Side-chain swaps in a nanobody against a flavin reductase domain

The starting design is a nanobody that sits across a helix and a neighbouring strand of its target, the FAD-binding FR-type domain of a probable flavin reductase from Aliivibrio fischeri.

Target sequence: MIVDGRVSKIVLASIKNNIYKVFITVNSPIKFIAGQFVMVTINGKKCPFSIANCPTKNHEIELHIGSSNKDCSLDIIEYFVDALVEEVAIELDAPHGNAWLR

Starting nanobody: QVQLVESGGGLVQAGGSLRLSCAASRRTLIIVFMAWFRQAPGKEREFVAKIRSYSGRTTYGDSVKGRFTISRDKGKNTVYLQMDSLKPEDTAVYYCAAIGVDFRYRDLEFIAYWGQGTQVTVSS

All structures and binding effects described here come from computation, not experiment. Residues are numbered sequentially along each chain, not by an antibody scheme.

The nanobody's first binding loop, CDR1, lays Ile30 and Val32 on the nonpolar side of the target helix. Arg52 and Tyr54 of CDR2, with framework Arg72, meet its acidic side. CDR3 places Phe103 between helix and strand. Each mutant is made from, and compared with, the best design so far, called the parent sequence.

1. The first mutant swaps Val32 to Leu, Tyr54 to Phe and Phe110 to Tyr. Val32 and Phe110 rest on target Val85, while Tyr54 lies against target Ile42, Glu78, Tyr79 and Asp82 and hydrogen-bonds to Asn43. Predicted affinity decreases, and no reliable pose emerges. Losing the hydroxyl of Tyr54 or crowding target Val85 could each be responsible.

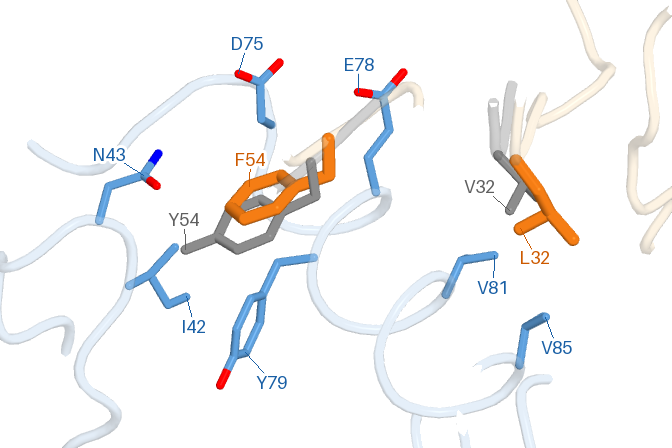
Tyr54 to Phe and Val32 to Leu, with old side chains gray, new ones orange and target residues, including Asn43 and Val85, blue. Throughout, dashed lines are the polar contacts of just the one model drawn; the text follows the consensus of the predictions, so the two can differ.

2. Ile30 to Leu is combined with Val32 to Gly and Arg52 to Gly. On the target, Ile30 touches Tyr20, Ile77 and Val81, Val32 touches Val85, and Arg52 forms salt bridges with Asp82 and Glu86. The predicted effect is negative. The mutant's placement is uncertain, but glycine can supply neither nonpolar bulk nor charge, and it may loosen the loops.

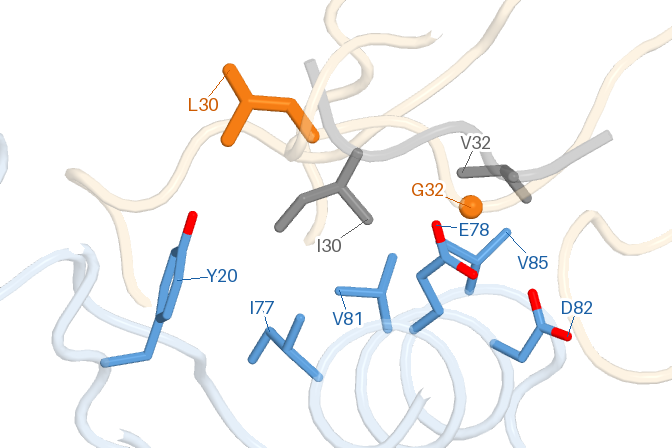
Ile30 to Leu and Val32 to Gly, near target Tyr20, Val81 and Val85.

3. This mutant carries Tyr54 to Ala, Ser55 to Thr and Phe103 to Ile. Tyr54 spans target Asn43 and the helix, Ser55 has no lasting contact, and Phe103 lies against target Ile10, Leu12, Tyr20 and Val81. Predicted affinity decreases, with no dependable pose. Removing two aromatic rings may cost too much packing, though the swaps cannot be judged separately.

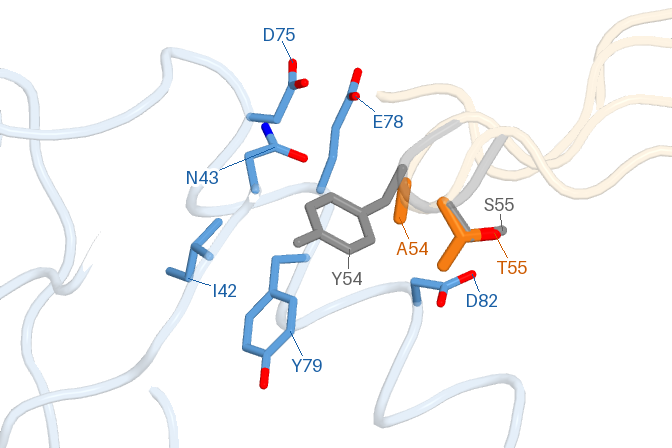
Tyr54 to Ala and Ser55 to Thr, overlaid on the parent pose near target Asn43, Glu78 and Asp82.

4. Ser53 to Asp accompanies Leu108 to Ile. Ser53 grazes target Glu78, and Leu108 leans on target Leu84. The result is a decrease in predicted affinity, and the new contacts are unresolved. The aspartate may repel target Glu78, or isoleucine's earlier branch may fit Leu84 less well.

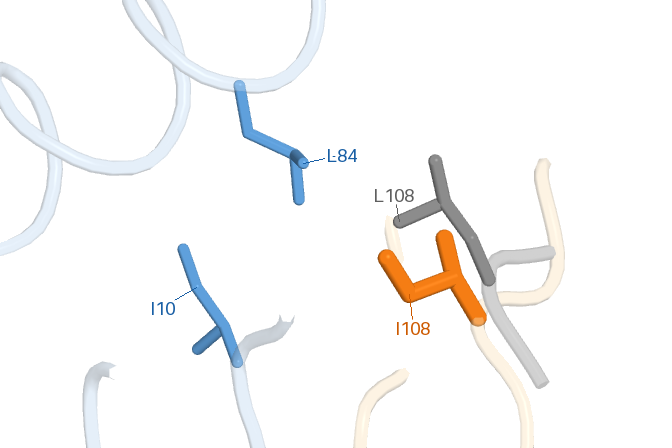
Leu108 to Ile, beside target Ile10 and Leu84.

5. Three swaps fall in CDR3: Phe103 to Ile, Arg104 to Thr and Asp107 to Gly. Phe103 occupies the nonpolar patch between strand and helix, Arg104 rests on target Leu12, and Asp107 has no stable partner. Predicted affinity increases greatly, and this mutant becomes the parent sequence. In a shifted pose, Ile103 contacts target Ile10, Val11, Leu12, Tyr20 and Ile77, while Thr104 makes a backbone-to-backbone hydrogen bond with Leu12. Binder Val101 and Tyr105 gain contacts, and Ile30 trades target Tyr20 and Ile77 for Glu78. The smaller residues probably let the loop settle against the strand. Ile103 also appears in mutant 3, so its context evidently matters.

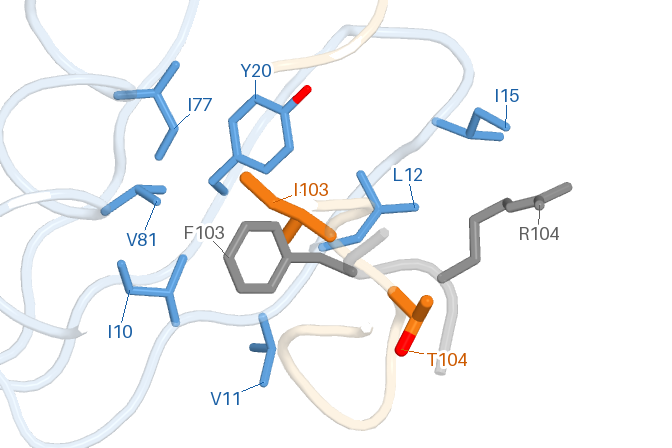
Phe103 to Ile and Arg104 to Thr, with target Ile10, Val11, Leu12, Tyr20 and Ile77.

6. The new parent sequence receives Tyr54 to Val, Arg106 to Glu and Ile111 to His. Tyr54 now touches target Asp75, Glu78, Tyr79 and Asp82, Arg106 brushes target Val11, and Ile111 makes no regular contact. Predicted affinity is essentially unchanged, so the swaps are not kept. Val54 still reaches target Glu78 and Asp82, and binder Leu108 picks up Val81, which suggests that the ring at 54 is dispensable here.

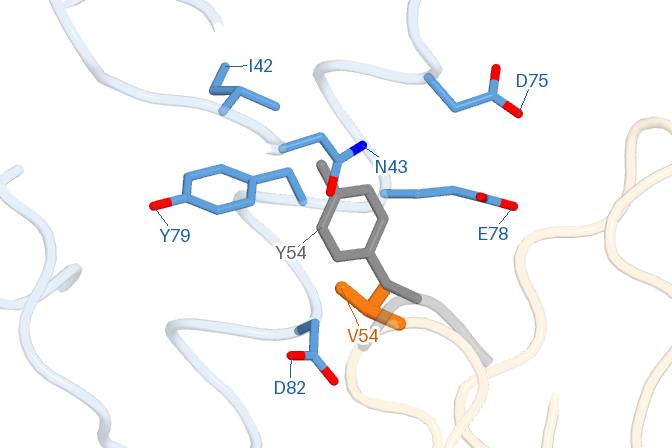
Tyr54 to Val, near target Glu78, Tyr79 and Asp82.

7. Next come Ser55 to Asp, Ile103 to Thr and Tyr105 to Gln. Ser55 just reaches target Asp82, Ile103 fills the nonpolar patch, and Tyr105 covers target Leu12 and Ala13. The predicted effect is strongly negative, and the pose is indeterminate. Polar side chains probably suit those nonpolar surfaces poorly, and Asp55 may be repelled by target Asp82.

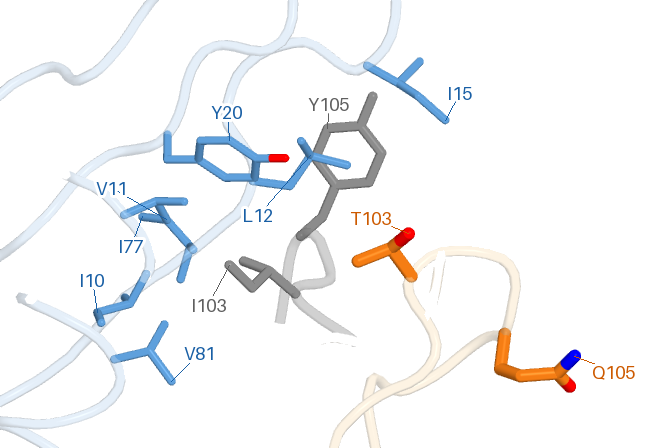
Ile103 to Thr and Tyr105 to Gln, overlaid on the parent pose near target Ile10, Leu12 and Tyr20.

8. Val32 to Tyr is paired with Tyr54 to Gly. Both old residues lie on the target helix, Val32 at Val85 and Tyr54 around Glu78 and Asp82. Predicted affinity decreases sharply. The nanobody adopts a different pose, with Tyr32 skimming target Leu12 and Tyr20 and Gly54 holding no contact. Tyrosine may be too large for the space at Val85, while glycine leaves nothing to pack on the helix.

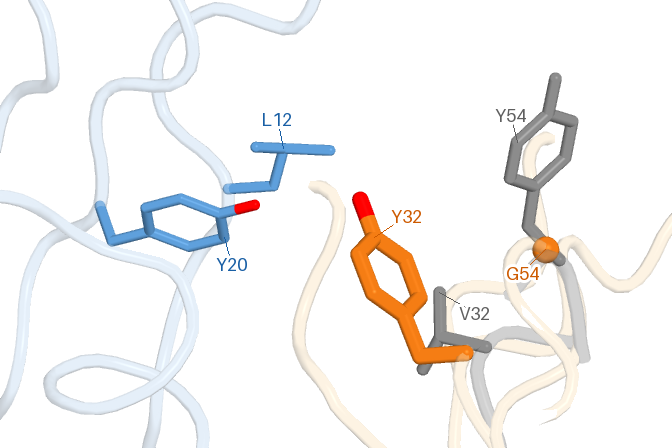
Tyr54 to Gly and Val32 to Tyr, with the parent overlaid on the new pose near target Leu12 and Tyr20.

9. The swaps are Arg52 to His, Tyr54 to Pro and Gly107 to Arg. Arg52 pairs with target Asp82 and Glu86, Tyr54 lies along the helix, and Gly107 lightly touches target Ile10 and Val11. A large decrease in predicted affinity follows, without a trustworthy pose. Histidine, shorter and mostly neutral, is unlikely to keep the salt bridges, and the other swaps may distort their loops.

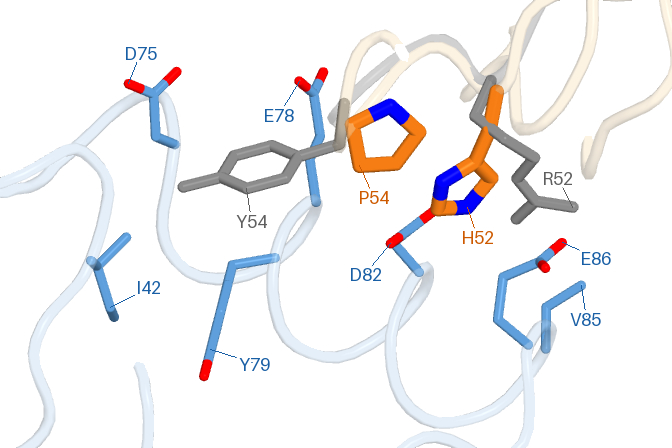
Tyr54 to Pro and Arg52 to His, overlaid on the parent pose near target Glu78, Asp82 and Glu86.

10. This mutant combines Ile30 to Met, Tyr54 to Phe and Ile103 to Leu. Ile30 contacts target Glu78 and Val81, Tyr54 the helix's acidic side, and Ile103 the nonpolar patch. The predicted effect is negative. In a changed pose, Met30 meets target Tyr20, Phe54 meets Ile77 and Glu78, and Leu103 leaves the patch for Ile15. Side-chain shape therefore seems to matter as well as hydrophobicity.

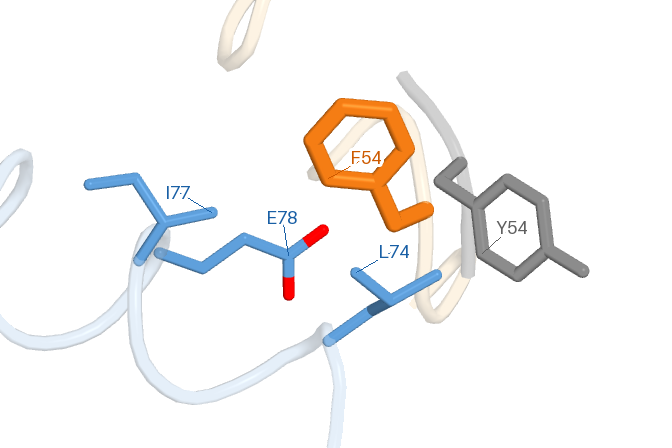
Tyr54 to Phe, with the parent overlaid on the new pose near target Leu74, Ile77 and Glu78.

11. Arg52 to Ile comes with Ile103 to Arg and Gly107 to Ala. Arg52 bridges target Asp82 and Glu86, Ile103 sits among Ile10, Leu12 and their neighbours, and Gly107 borders the strand. Predicted affinity decreases steeply, and no clear pose is found. A likely cause is mismatched chemistry, with a charge taken from the acidic site and another put into the nonpolar one.

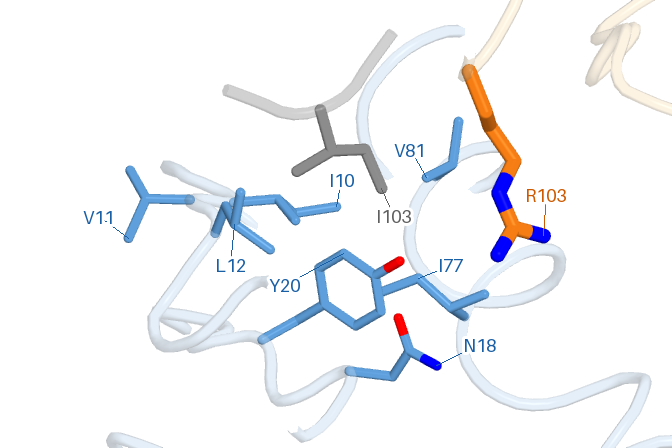
Ile103 to Arg, overlaid on the parent pose near target Leu12, Tyr20 and Ile77.

12. Tyr54 to Ile and Tyr105 to Arg replace one ring on the target helix and another on target Leu12 and Ala13. The predicted effect is strongly negative, leaving the contacts uncertain. Since the similar valine is tolerated at 54 in mutant 6, suspicion falls more on Arg105, although neither swap is tested alone.

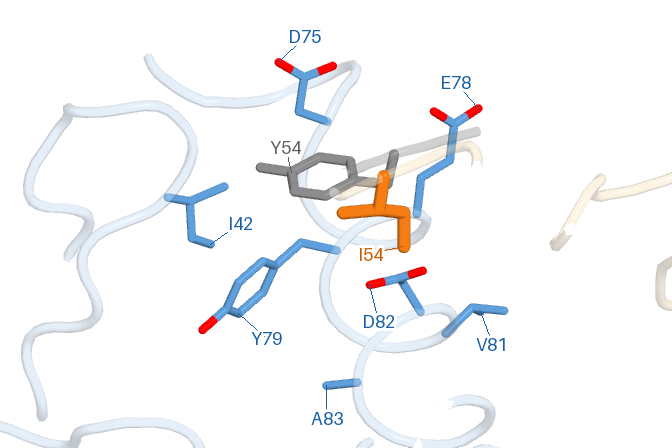
Tyr54 to Ile, overlaid on the parent pose near target Glu78, Tyr79 and Asp82.

13. Here the swaps are Tyr54 to His, Ser55 to Arg and Gly107 to Pro. Tyr54 rests on the helix, Ser55 grazes target Asp82, and Gly107 grazes target Ile10 and Val11. Predicted affinity decreases greatly. The nanobody docks differently: His54 touches target Leu74 and makes a backbone hydrogen bond to Glu78, Arg55 brushes Asp75, and Pro107 has no lasting contact. Proline may forbid a loop shape that glycine allows.

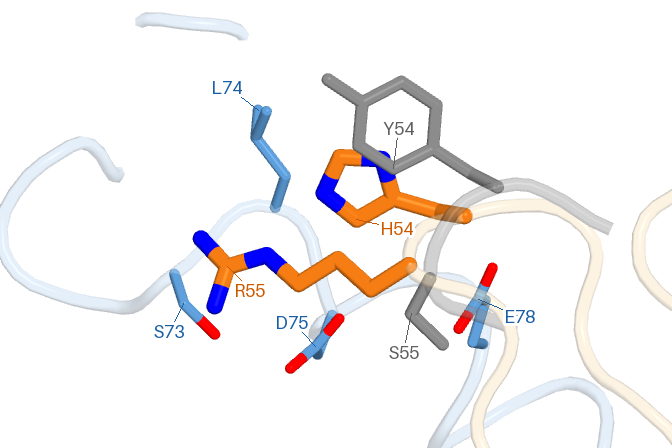
Tyr54 to His and Ser55 to Arg, with the parent overlaid on the new pose near target Leu74, Asp75 and Glu78.

14. Ile103 to Leu is joined by Tyr105 to Val. Both old residues touch target Leu12, with Ile103 extending across the patch and Tyr105 to Ala13. The predicted effect is large and negative, and the mutant cannot be placed reliably. Both replacements are nonpolar, so altered branching at 103 or lost reach at 105 is the likelier explanation.

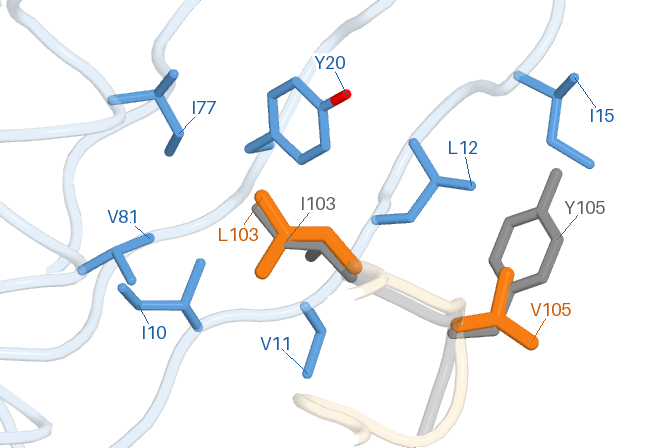
Ile103 to Leu and Tyr105 to Val, near target Leu12, Ile15 and Tyr20.

15. This mutant has Ile99 to Leu, Arg106 to Glu and Ala112 to Asp. Arg106 brushes target Val11, and the other two make no persistent contact. Predicted affinity increases, and all three swaps enter the parent sequence. Leu99 only grazes target Val85, Glu106 grazes Lys9 and Val11, and Asp112 has no partner. Binder Lys50 takes over the salt bridge to target Glu86 from Arg52, and Tyr105 hydrogen-bonds to the backbone of target Ile15. Glu106 may complement target Lys9, but mutant 6 contains it without a gain, so the swapped residues' contacts do not readily explain the result.

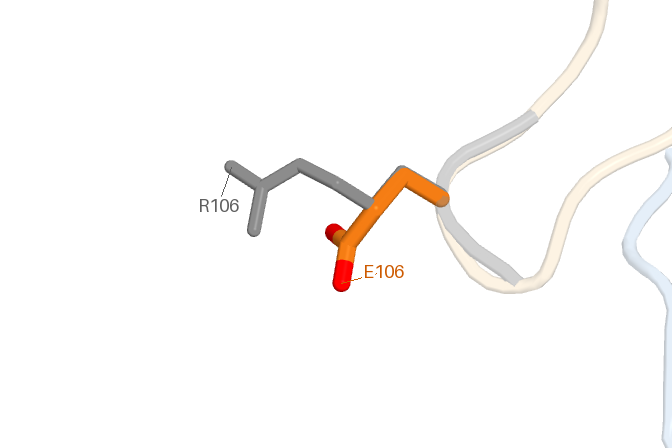
Arg106 to Glu, with no target residue close enough to be drawn.

16. Tyr54 to Val is now combined with Phe110 to Arg. Tyr54 contacts target Asp75, Glu78, Tyr79 and Asp82, and Phe110 rests on target Val85. The predicted effect is positive, and both swaps are kept. Val54 fits against target Glu78, Tyr79 and Asp82, Arg110 scarcely reaches Val85, and binder Ile103 adds Val81. Valine may let the nanobody seat more snugly, or arginine may favor the acidic helix from a distance, but their contributions cannot be separated.

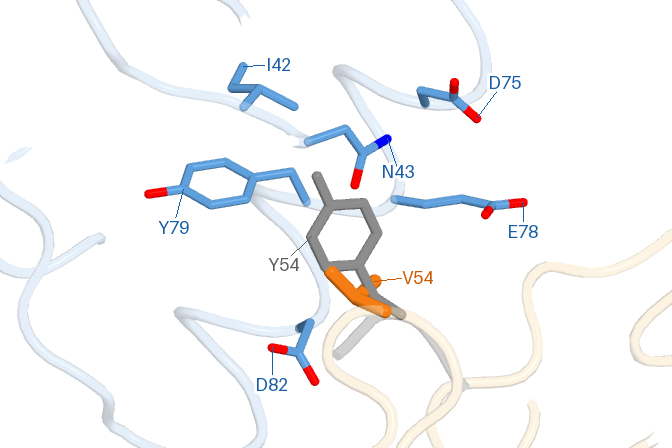
Tyr54 to Val, beside target Asp75, Glu78, Tyr79 and Asp82.

Mutant 16 is the best design overall, carrying the swaps of mutants 5, 15 and 16. Its predicted affinity is far above that of the start, and its interface is modelled with moderate confidence.

Final nanobody: QVQLVESGGGLVQAGGSLRLSCAASRRTLIIVFMAWFRQAPGKEREFVAKIRSVSGRTTYGDSVKGRFTISRDKGKNTVYLQMDSLKPEDTAVYYCAALGVDITYEGLERIDYWGQGTQVTVSS

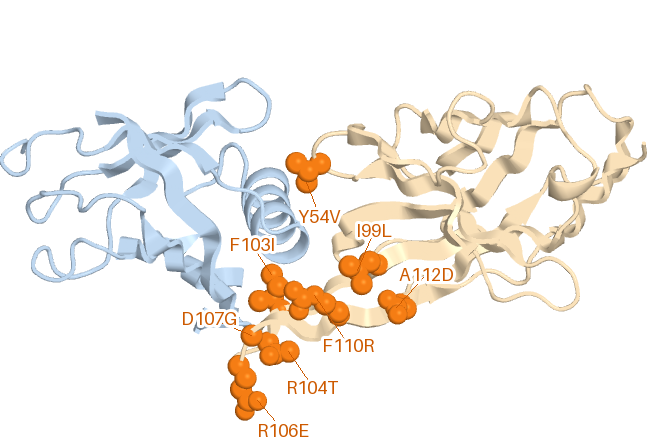
The whole final complex, with the target pale blue, the nanobody pale orange and side chains that differ from the start as orange spheres.

The predictions favor a binder that holds both strand and helix, although every mutant changes several residues, so single-position preferences remain inferences. At the strand, they favor isoleucine at binder position 103 for the nonpolar patch, a backbone at 104 that pairs with target Leu12, and tyrosine at 105 for packing and hydrogen bonding, with a flexible glycine at 107. At the helix, they favor aliphatic side chains at binder 30, 32, 101 and 108 to cover target Val81, Leu84 and Val85. Positive charges at binder 50 and 52 match target Glu86 and Asp82, and a compact valine suffices at 54.

The predictions disfavor mutants that remove the charge at binder 52, put a polar or charged residue at 103, replace Tyr105 or Gly107, or add aspartate beside the acidic helix. Even exchanges between isoleucine and leucine at 30, 103 and 108 appear only in mutants with lower predicted affinity, so shape deserves as much care as chemical class.